The target, a DUF4136 domain-containing protein from Gammaproteobacteria: MFKKFFLTFFSLILFTGCSVNPISTQKTATFDISDYQSFSISMSGASDEVRVSPFTASGLRDEFKNQLEALSLVLNEESPDVTFRISLAIEENERYRTRLVYSRGYYFYNDPFYNFYDDDDRSFIRITAEDVDGKPLWTGLRSIKYVRTQLVLSEEEIAKYIQSFIDELIAG

The starting design, a 79-residue minibinder: SMTREELEAMNREAMELDERYEREDLEELERFVREVISPRQSPEEAAAFFERNAAKIRAHIARIREEFARQFRERLARL

In silico complex, binder last:
């Protein structure tokens, strides 16, 4: 009896540990990506608050395009069934802002520009699927690290982040 | 797929952004030194704080420029 409970309890712990999802999603009740055949991709203009290299922005768009094409969707920039909007945003985290202000007050004990270049600030990648009328159908949000001067992602990082959005997009 | 001309334009944009960001960060450092450091430190200590951190900013931007040059060459080679 006791060994059976332990095995059942242990199995539940393992499954919950495997379910960690870094993407926060919302969607309409009927959204299913398999209902769509063509797409376009738009990069949102929220980037004046987040410094993003043109190579990173281009890489995110291109990787997302490639993975959508691997799902058999066809790029159609003129008349898509669905438009994906990729945007970057900063969450102004007062906790992180307070640490910077606090460091200013205690310069001799903390170098405020060392913290200035740390990964303390948070940025987000948001990808939103929109119908032909611009109505949101599905959205995913993921936090990323942000270097104060500029967001620069490697091809490996881009592939990883885009894959996570695609996995959630298919999971519905 | 990106043409050579589009890739070259993107690289120029990246370089212009690096110049702007370096300038903006140095201006922010200057404000911080004026408002926070100088009232609490000697002029010599404030100058040293500025020069130390300005060097960090310039070195960081230089590393980004090197990474962009590498990414540009890699993409150009694939055209």
């Amino acid at each position: 009896m006791f060994k059976k409970f332990f095995l059942t309890f242990f199995s539940l712990i393992l499954f919950t540990g495997c379910s960690v999802n870094p993407i926060s999603t919302q969607k309409t009740a009927t959204f299913d990506i398999s209902d769509y055949q063509s797409f376009s991709i738009s990069m949102s203009g929220a980037s004046d608050e987040v410094r993003v290299s043109p190579f990173t922005a281009s890489g995110l768009r291109d990787e997302f395009k490639n993975q959508l094409e691997a799902l058999s969707l066809v790029l159609n920039e003129e008349s898509p069934d669905v438009t994906f909007r990729i945007s970057l945003a900063i969450e102004e985290n007062e906790r992180y802002r307070t640490r910077l202000v606090y460091s200013r007050g205690y310069y001799f004990y903390n170098d405020p520009f060392y913290n200035f270049y740390d990964d303390d600030d948070r940025s987000f990648i948001r990808i939103t699927a929109e119908d032909v009328d611009g109505k949101p159908l599905w959205t995913g949000l993921r936090s990323i690290k942000y270097v104060r001067t500029q967001l620069v992602l490697s091809e490996e990082e881009i592939a990883k982040y885009i894959q996570s959005f695609i996995d959630e997009l298919i999971a519905g | 797929s990106m043409t050579r001309e589009e890739l070259e334009a993107m690289n120029r944009e990246a370089m212009e952004l690096d110049e702007r960001y370096e300038r903006e960060d140095l201006e922010e450092l200057e404000r911080f030194v004026r408002e926070v450091i100088s009232p609490r430190q000697s002029p010599e200590e404030a100058a040293a704080f500025f020069e130390r951190n300005a060097a960090k900013i310039r070195a960081h931007i230089a590393r980004i420029r090197e990474e962009f040059a590498r990414q540009f060459r890699e993409r150009l080679a694939r055209l």

The site centers on target Pro54 and Phe55, around which both binder helices gather: Met10, Ala14 and Leu17 from the first, and Phe68, Gln71, Phe72 and Arg75 from the second. Binder Glu24 and Asp25 form salt bridges with target Arg51, and binder Arg78 with target Glu155. Farther along, the binder meets the target's aromatic loop residues Tyr107, Phe116 and Tyr117.

Nothing here was made or measured; all structures and outcomes are computed. Every change is to the binder, and each step is compared with the running best, initially the starting design.

## Step 1: positions 32 and 61

With phenylalanine 32 to histidine and isoleucine 61 to phenylalanine in place, the target is predicted to be engaged better. Phe32 had no stable contact, whereas the polar ring of His32 hydrogen-bonds to target Asp111. Phe61 rests against target Thr149, which isoleucine only grazed. The pose also shifts, so neither change can take sole credit. Both carry forward.

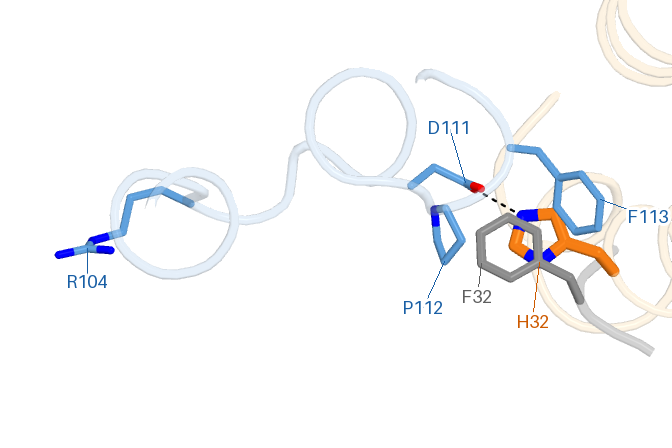
Phenylalanine 32 to histidine near target Asp111, Pro112 and Phe113, with the old side chain gray, the new one orange and target residues blue. Dashes in these pictures mark polar contacts in a single prediction; some don't hold up in repeat predictions, and the text doesn't count them.

## Step 2: positions 17, 37 and 49

Modeled here are leucine 17 to valine, isoleucine 37 to leucine and phenylalanine 49 to tyrosine, which appear to impair binding severely. The shorter Val17 no longer reaches target Pro54, plausibly a costly gap. Leu37 meets target Tyr109, and Tyr49 hydrogen-bonds to target Asp111, but binder His32 loses its hold on that aspartate.

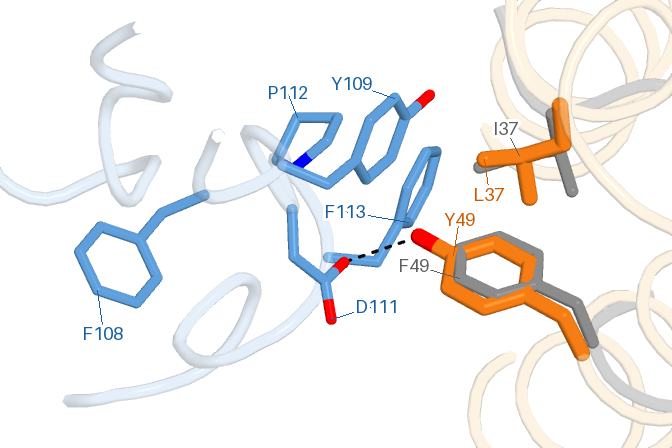
Phenylalanine 49 to tyrosine and isoleucine 37 to leucine near target Phe108, Tyr109 and Asp111.

## Step 3: positions 11 and 57

The variant with asparagine 11 to aspartate and isoleucine 57 to lysine gives a predicted loss of affinity. Asp11 still lies against target Phe55, now placing a charge beside a nonpolar ring. Lys57 gains contact with target Tyr117, but the pose moves and binder His32 leaves target Asp111. Either charge could be responsible.

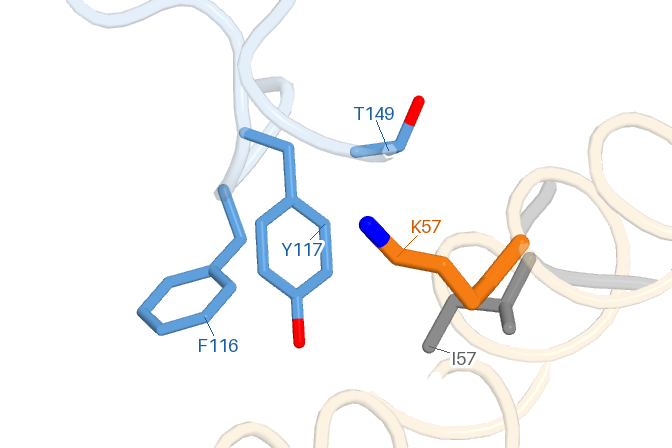
Isoleucine 57 to lysine near target Phe116, Tyr117 and Thr149.

## Step 4: positions 49 and 60

For phenylalanine 49 to tyrosine with histidine 60 to threonine, computed binding is essentially unaltered. Tyr49 trades contact with target Phe108 for a hydrogen bond to target Asp111. Thr60 touches target Tyr117 and Thr149 but lacks histidine's hydrogen bond to the latter. Gains and losses may cancel, and neither change is kept.

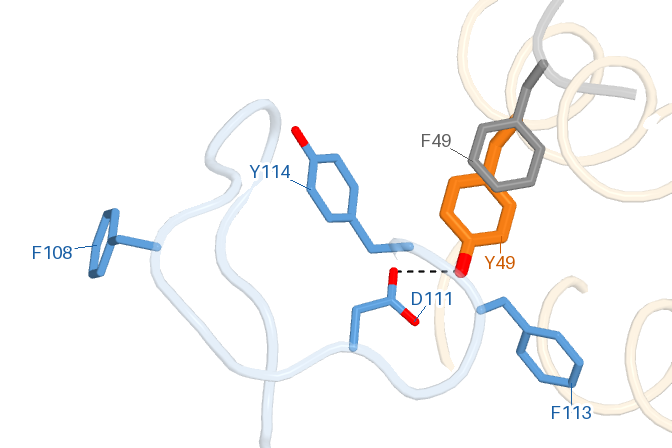
Phenylalanine 49 to tyrosine near target Phe108, Asp111 and Phe113.

## Step 5: positions 40 and 53

Placing arginine 40 to tyrosine and asparagine 53 to aspartate in the binder is predicted to disfavor binding. Neither position holds a lasting contact before or after, so direct contacts explain little. Binder His32 again loses target Asp111, perhaps because a more negative binder suits that acidic residue less well.

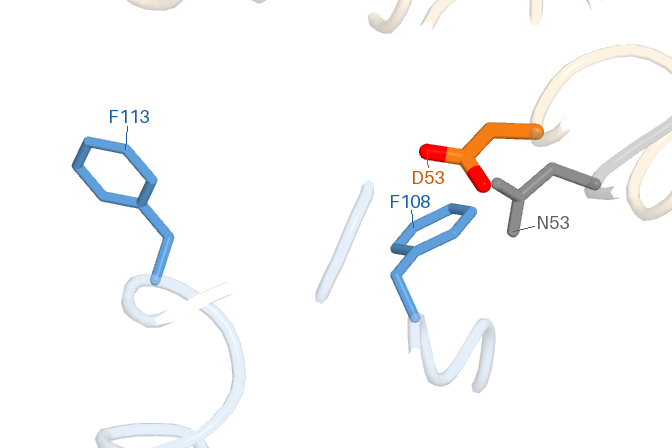
Binder asparagine 53 to aspartate, with target Phe108 and Phe113.

## Step 6: positions 41 and 68

With glutamine 41 to methionine and phenylalanine 68 to histidine, the target is expected to be engaged better than by the running best. In the binder's loop, Met41 reaches target Phe108, where glutamine had no regular partner. His68 preserves the ring contacts with target Ser53, Phe55 and Val152 and adds a hydrogen bond to the serine, which phenylalanine cannot offer. Both changes join the running best.

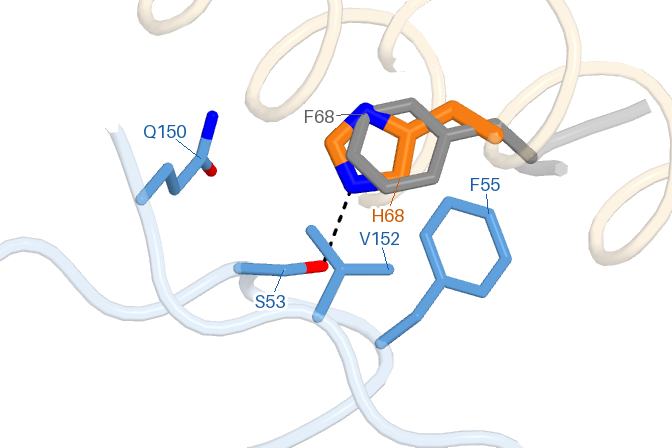
Phenylalanine 68 to histidine among target Ser53, Phe55 and Val152.

## Step 7: positions 21, 29 and 71

The model now has tyrosine 21 to leucine, leucine 29 to valine and glutamine 71 to alanine, and binding appears greatly impaired. Leu21 retains target Arg51 and Gln150, while Val29 moves from target Phe113 to Phe116. Ala71 still touches target Phe55 but loses the hydrogen bond to the backbone of target Leu153. All three side chains shrink, which probably loosens the fit.

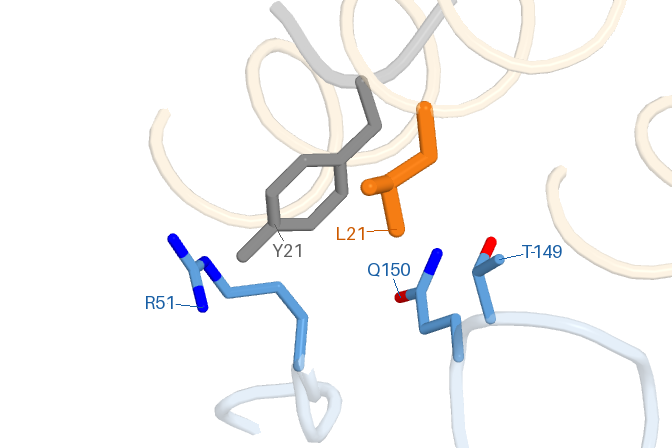
Tyrosine 21 to leucine beside target Arg51 and Gln150.

## Step 8: positions 13, 14 and 71

Combining glutamate 13 to asparagine, alanine 14 to glutamate and glutamine 71 to lysine gives a large predicted loss of affinity. No reliable pose emerges, so the new contacts are unknown. The original residues all lay against target Pro54 or Phe55, and a charged glutamate in alanine's small space is one plausible cause.

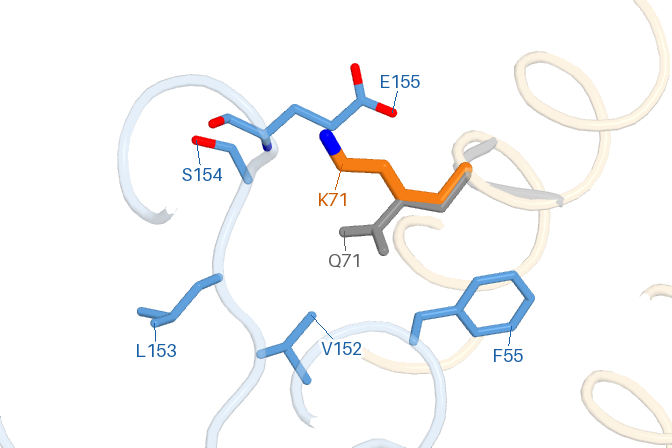
Glutamine 71 to lysine, laid onto the earlier design's pose, near target Phe55, Leu153 and Glu155.

## Step 9: positions 10, 28 and 49

For methionine 10 to leucine, glutamate 28 to tyrosine and phenylalanine 49 to tyrosine, the computed result is tighter binding. Leu10 keeps methionine's contacts with target Pro54, Phe55 and Ser58. Glu28 touched only target Phe113, whereas Tyr28 spreads across Pro112, Phe113 and Phe116, a ring-rich surface that should suit an aromatic partner. Tyr49 hydrogen-bonds to target Asp111, as it did in steps that brought no gain. All three carry forward, their separate contributions unresolved.

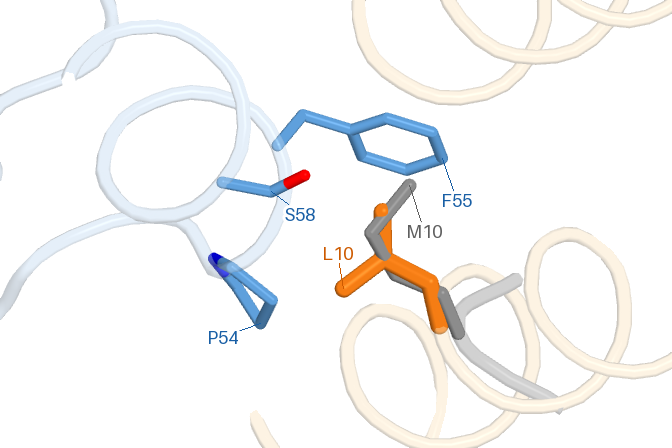
Methionine 10 to leucine against target Pro54, Phe55 and Ser58.

## Step 10: positions 41 and 64

Introducing methionine 41 to valine and isoleucine 64 to leucine has a roughly neutral influence on predicted binding. Met41, by now hydrogen-bonded through its backbone to target Arg104, gives way to a valine that just brushes target Tyr107. Position 64 only skims target Gln150 and Val152 either way. Both positions seem peripheral, and the running best stands.

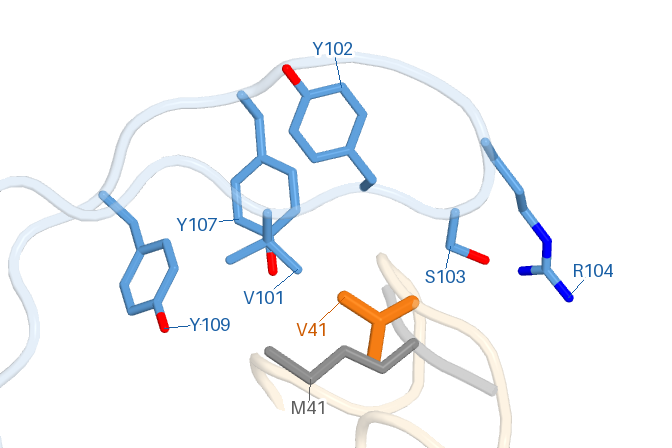
Methionine 41 to valine near target Arg104, Tyr107 and Tyr109.

## Step 11: positions 40 and 71

With arginine 40 to glycine and glutamine 71 to arginine, the target is predicted to be engaged less well. Gly40 gives up a faint contact with target Arg104 and may destabilize its helix. Arg71 keeps glutamine's contacts and adds target Ser154. However, binder Arg75 loses the backbone of target Phe55 and switches its salt bridge from target Glu155 to Asp62, possibly displaced by its new positive neighbor.

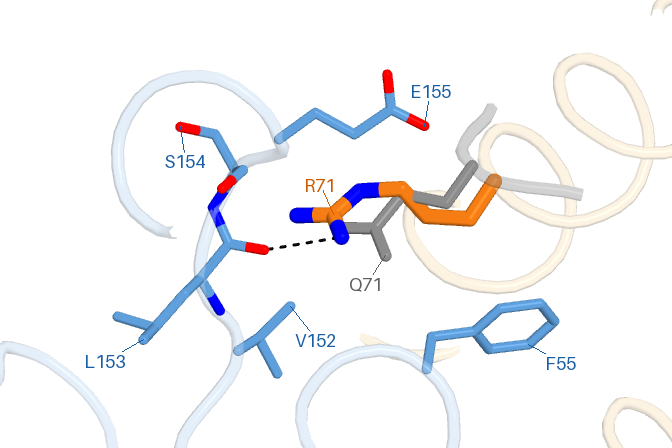
Glutamine 71 to arginine near target Phe55, Leu153 and Ser154.

## Step 12: positions 25 and 70

Modeled next are aspartate 25 to tyrosine and arginine 70 to threonine, which appear to leave binding about the same. Tyr25 surrenders a salt bridge to target Arg51 and a hydrogen bond to target Tyr117, lying instead against target Phe116 and Thr149. New packing may offset the lost polar bonds. Position 70 stays clear of the target, and neither change is kept.

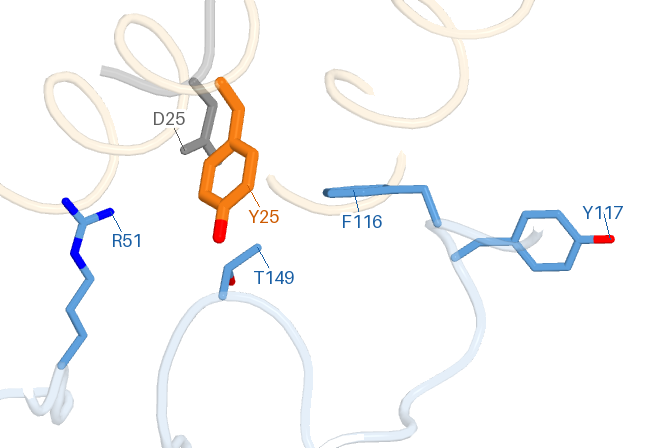
Aspartate 25 to tyrosine among target Arg51, Phe116, Tyr117 and Thr149.

## Step 13: positions 68 and 71

The variant with histidine 68 to aspartate and glutamine 71 to tryptophan shows a steep predicted loss of affinity. Asp68 still hydrogen-bonds to target Ser53 but replaces a ring with a charge beside target Phe55. Trp71 extends to target Ser154, Glu155 and Ile158, while binder Arg75 loses Phe55. The extra reach seems not to repay the disturbance around that phenylalanine.

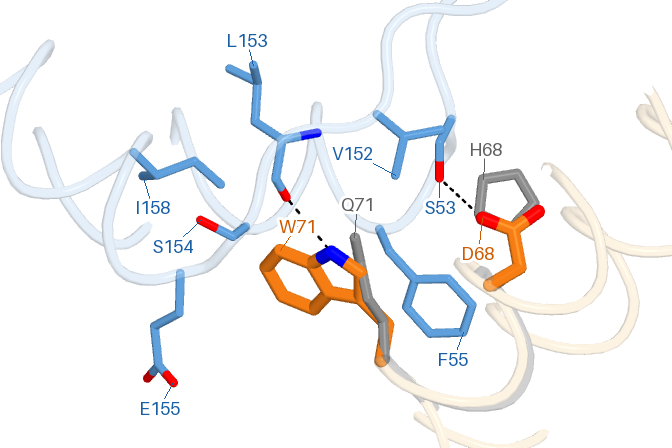
Glutamine 71 to tryptophan and histidine 68 to aspartate near target Ser53, Phe55 and Glu155.

## Step 14: positions 14 and 29

For alanine 14 to asparagine with leucine 29 to phenylalanine, computed binding is much weaker. Asn14 stays on target Pro54 and Phe55 and adds a hydrogen bond to target Ser53, while Phe29 keeps target Phe113. Yet the pose shifts, and binder Leu10 leaves target Ser58. Added bulk at either position may push the first helix out of place.

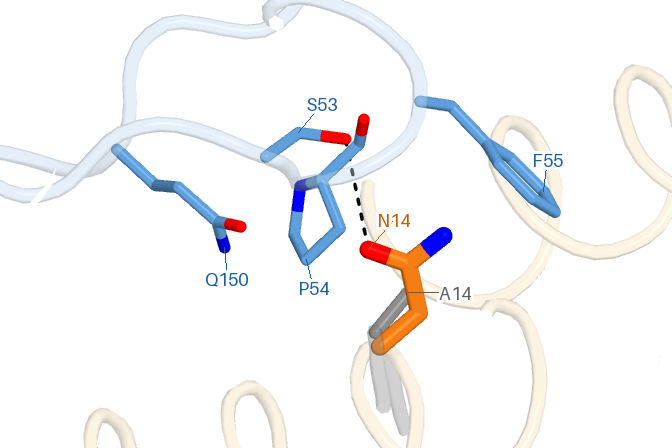
Alanine 14 to asparagine beside target Ser53, Pro54 and Phe55.

## Step 15: positions 24, 75 and 78

Together, glutamate 24 to arginine, arginine 75 to glutamate and arginine 78 to leucine are expected to disfavor binding. Each removes a salt bridge. Arg24 now faces target Arg51 and Glu75 faces target Glu155, both pairings of like charges, while Leu78 has no stable partner. Position 75 also loses target Phe55. Spoiled charge complementarity is the likely explanation.

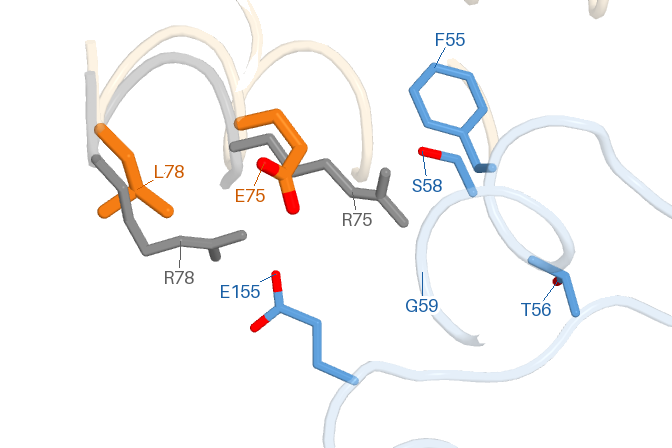
Arginine 75 to glutamate and arginine 78 to leucine near target Phe55 and Glu155.

## Step 16: positions 14 and 37

With alanine 14 to leucine and isoleucine 37 to leucine, the target is predicted to be engaged far less well. Both keep their partners, target Pro54 and Phe55 for Leu14 and target Tyr109 for Leu37. But binder Leu10 loses target Ser58, and binder His68 loses Phe55. Charged, polar and nonpolar replacements for Ala14 have now all accompanied large losses, suggesting a size limit, though none was tried alone.

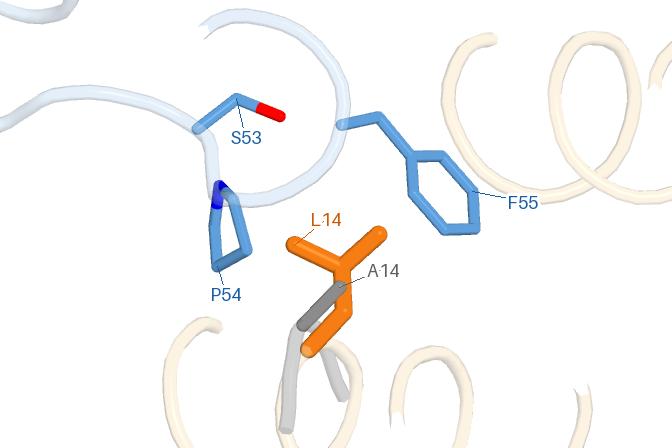
Alanine 14 to leucine beside target Pro54 and Phe55.

## Step 17: positions 7, 40 and 68

This model carries leucine 7 to lysine, arginine 40 to lysine and histidine 68 to phenylalanine, and binding appears sharply impaired. Lys7 loses a glancing contact with target Phe55, and Lys40 remains marginal. Phe68 adds contact with target Gln150 and Val152 but forfeits the hydrogen bond to target Ser53. This agrees with step 6 in favoring histidine, without isolating its effect.

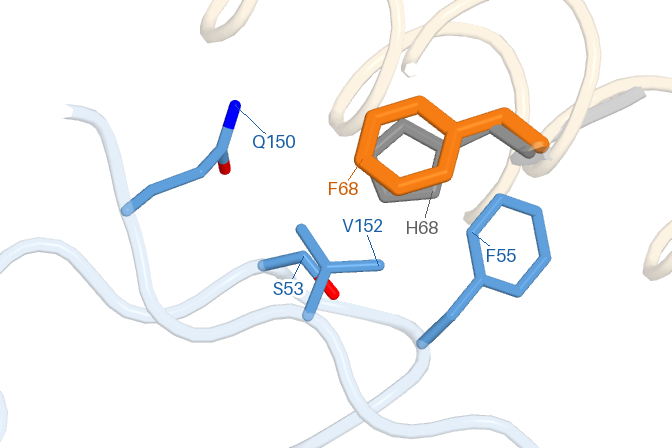
Histidine 68 to phenylalanine among target Ser53, Phe55, Gln150 and Val152.

## Step 18: positions 37 and 40

The variant with isoleucine 37 to valine and arginine 40 to tyrosine gives about the same predicted affinity. The shorter Val37 loses target Tyr109. Tyr40, replacing an arginine that hardly met the target, lies against target Tyr106 and Phe108 and hydrogen-bonds through its backbone to target Ser103. One contact patch apparently substitutes for another, and the running best stays.

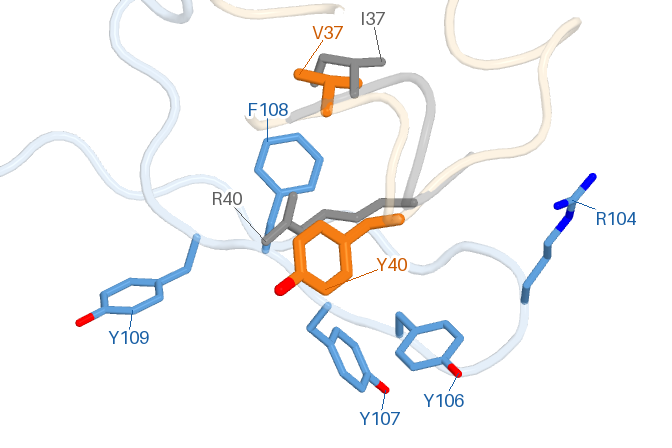
Arginine 40 to tyrosine and isoleucine 37 to valine near target Tyr106, Phe108 and Tyr109.

## What this target wants

The best design overall comes from step 9: SMTREELEALNREAMELDERYEREDLEYLERHVREVISPRMSPEEAAAYFERNAAKIRAHFARIREEHARQFRERLARL

It combines the changes of steps 1, 6 and 9, has a confidently modeled interface, and is predicted to bind far better than the start.

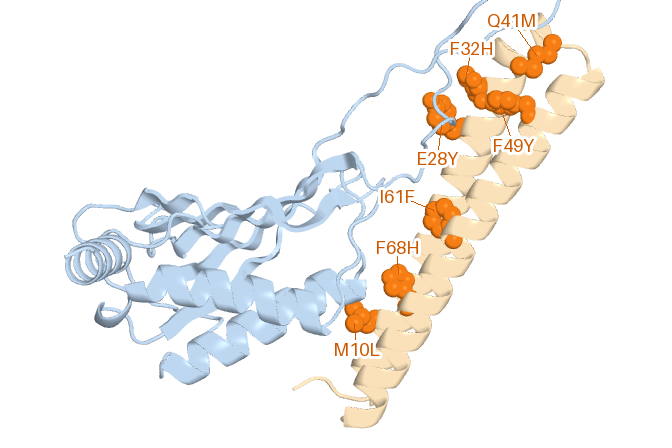
The final complex, with the target pale blue, the binder pale orange and side chains that differ from the start as orange spheres.

Since changes always came in groups, preferences at single positions are inferences. Around target Pro54 and Phe55, the predictions favor a snug, largely nonpolar cover from binder Leu10, Leu17 and Phe72, with a small alanine at 14. They favor histidine at 68, offering both a ring and a hydrogen bond to target Ser53, and glutamine at 71, whose replacements all came in poorer designs.

Along the target loop from Asp111 to Tyr117, they favor rings with polar groups: binder Tyr28 and His32 against Pro112 and Phe113, and binder Tyr49 bonding to Asp111. At the edges, they favor binder Glu24 opposite target Arg51, and binder Arg75 and Arg78 opposite target Glu155. Binder positions 41, 64 and 70 look more tolerant.

The predictions argue against bulk at 14, a shorter side chain at 17, acidic residues beside target Phe55, and reversed charges at the salt bridges. An added contact appears to be worth little if it unsettles the binder's hold on target Pro54 and Phe55.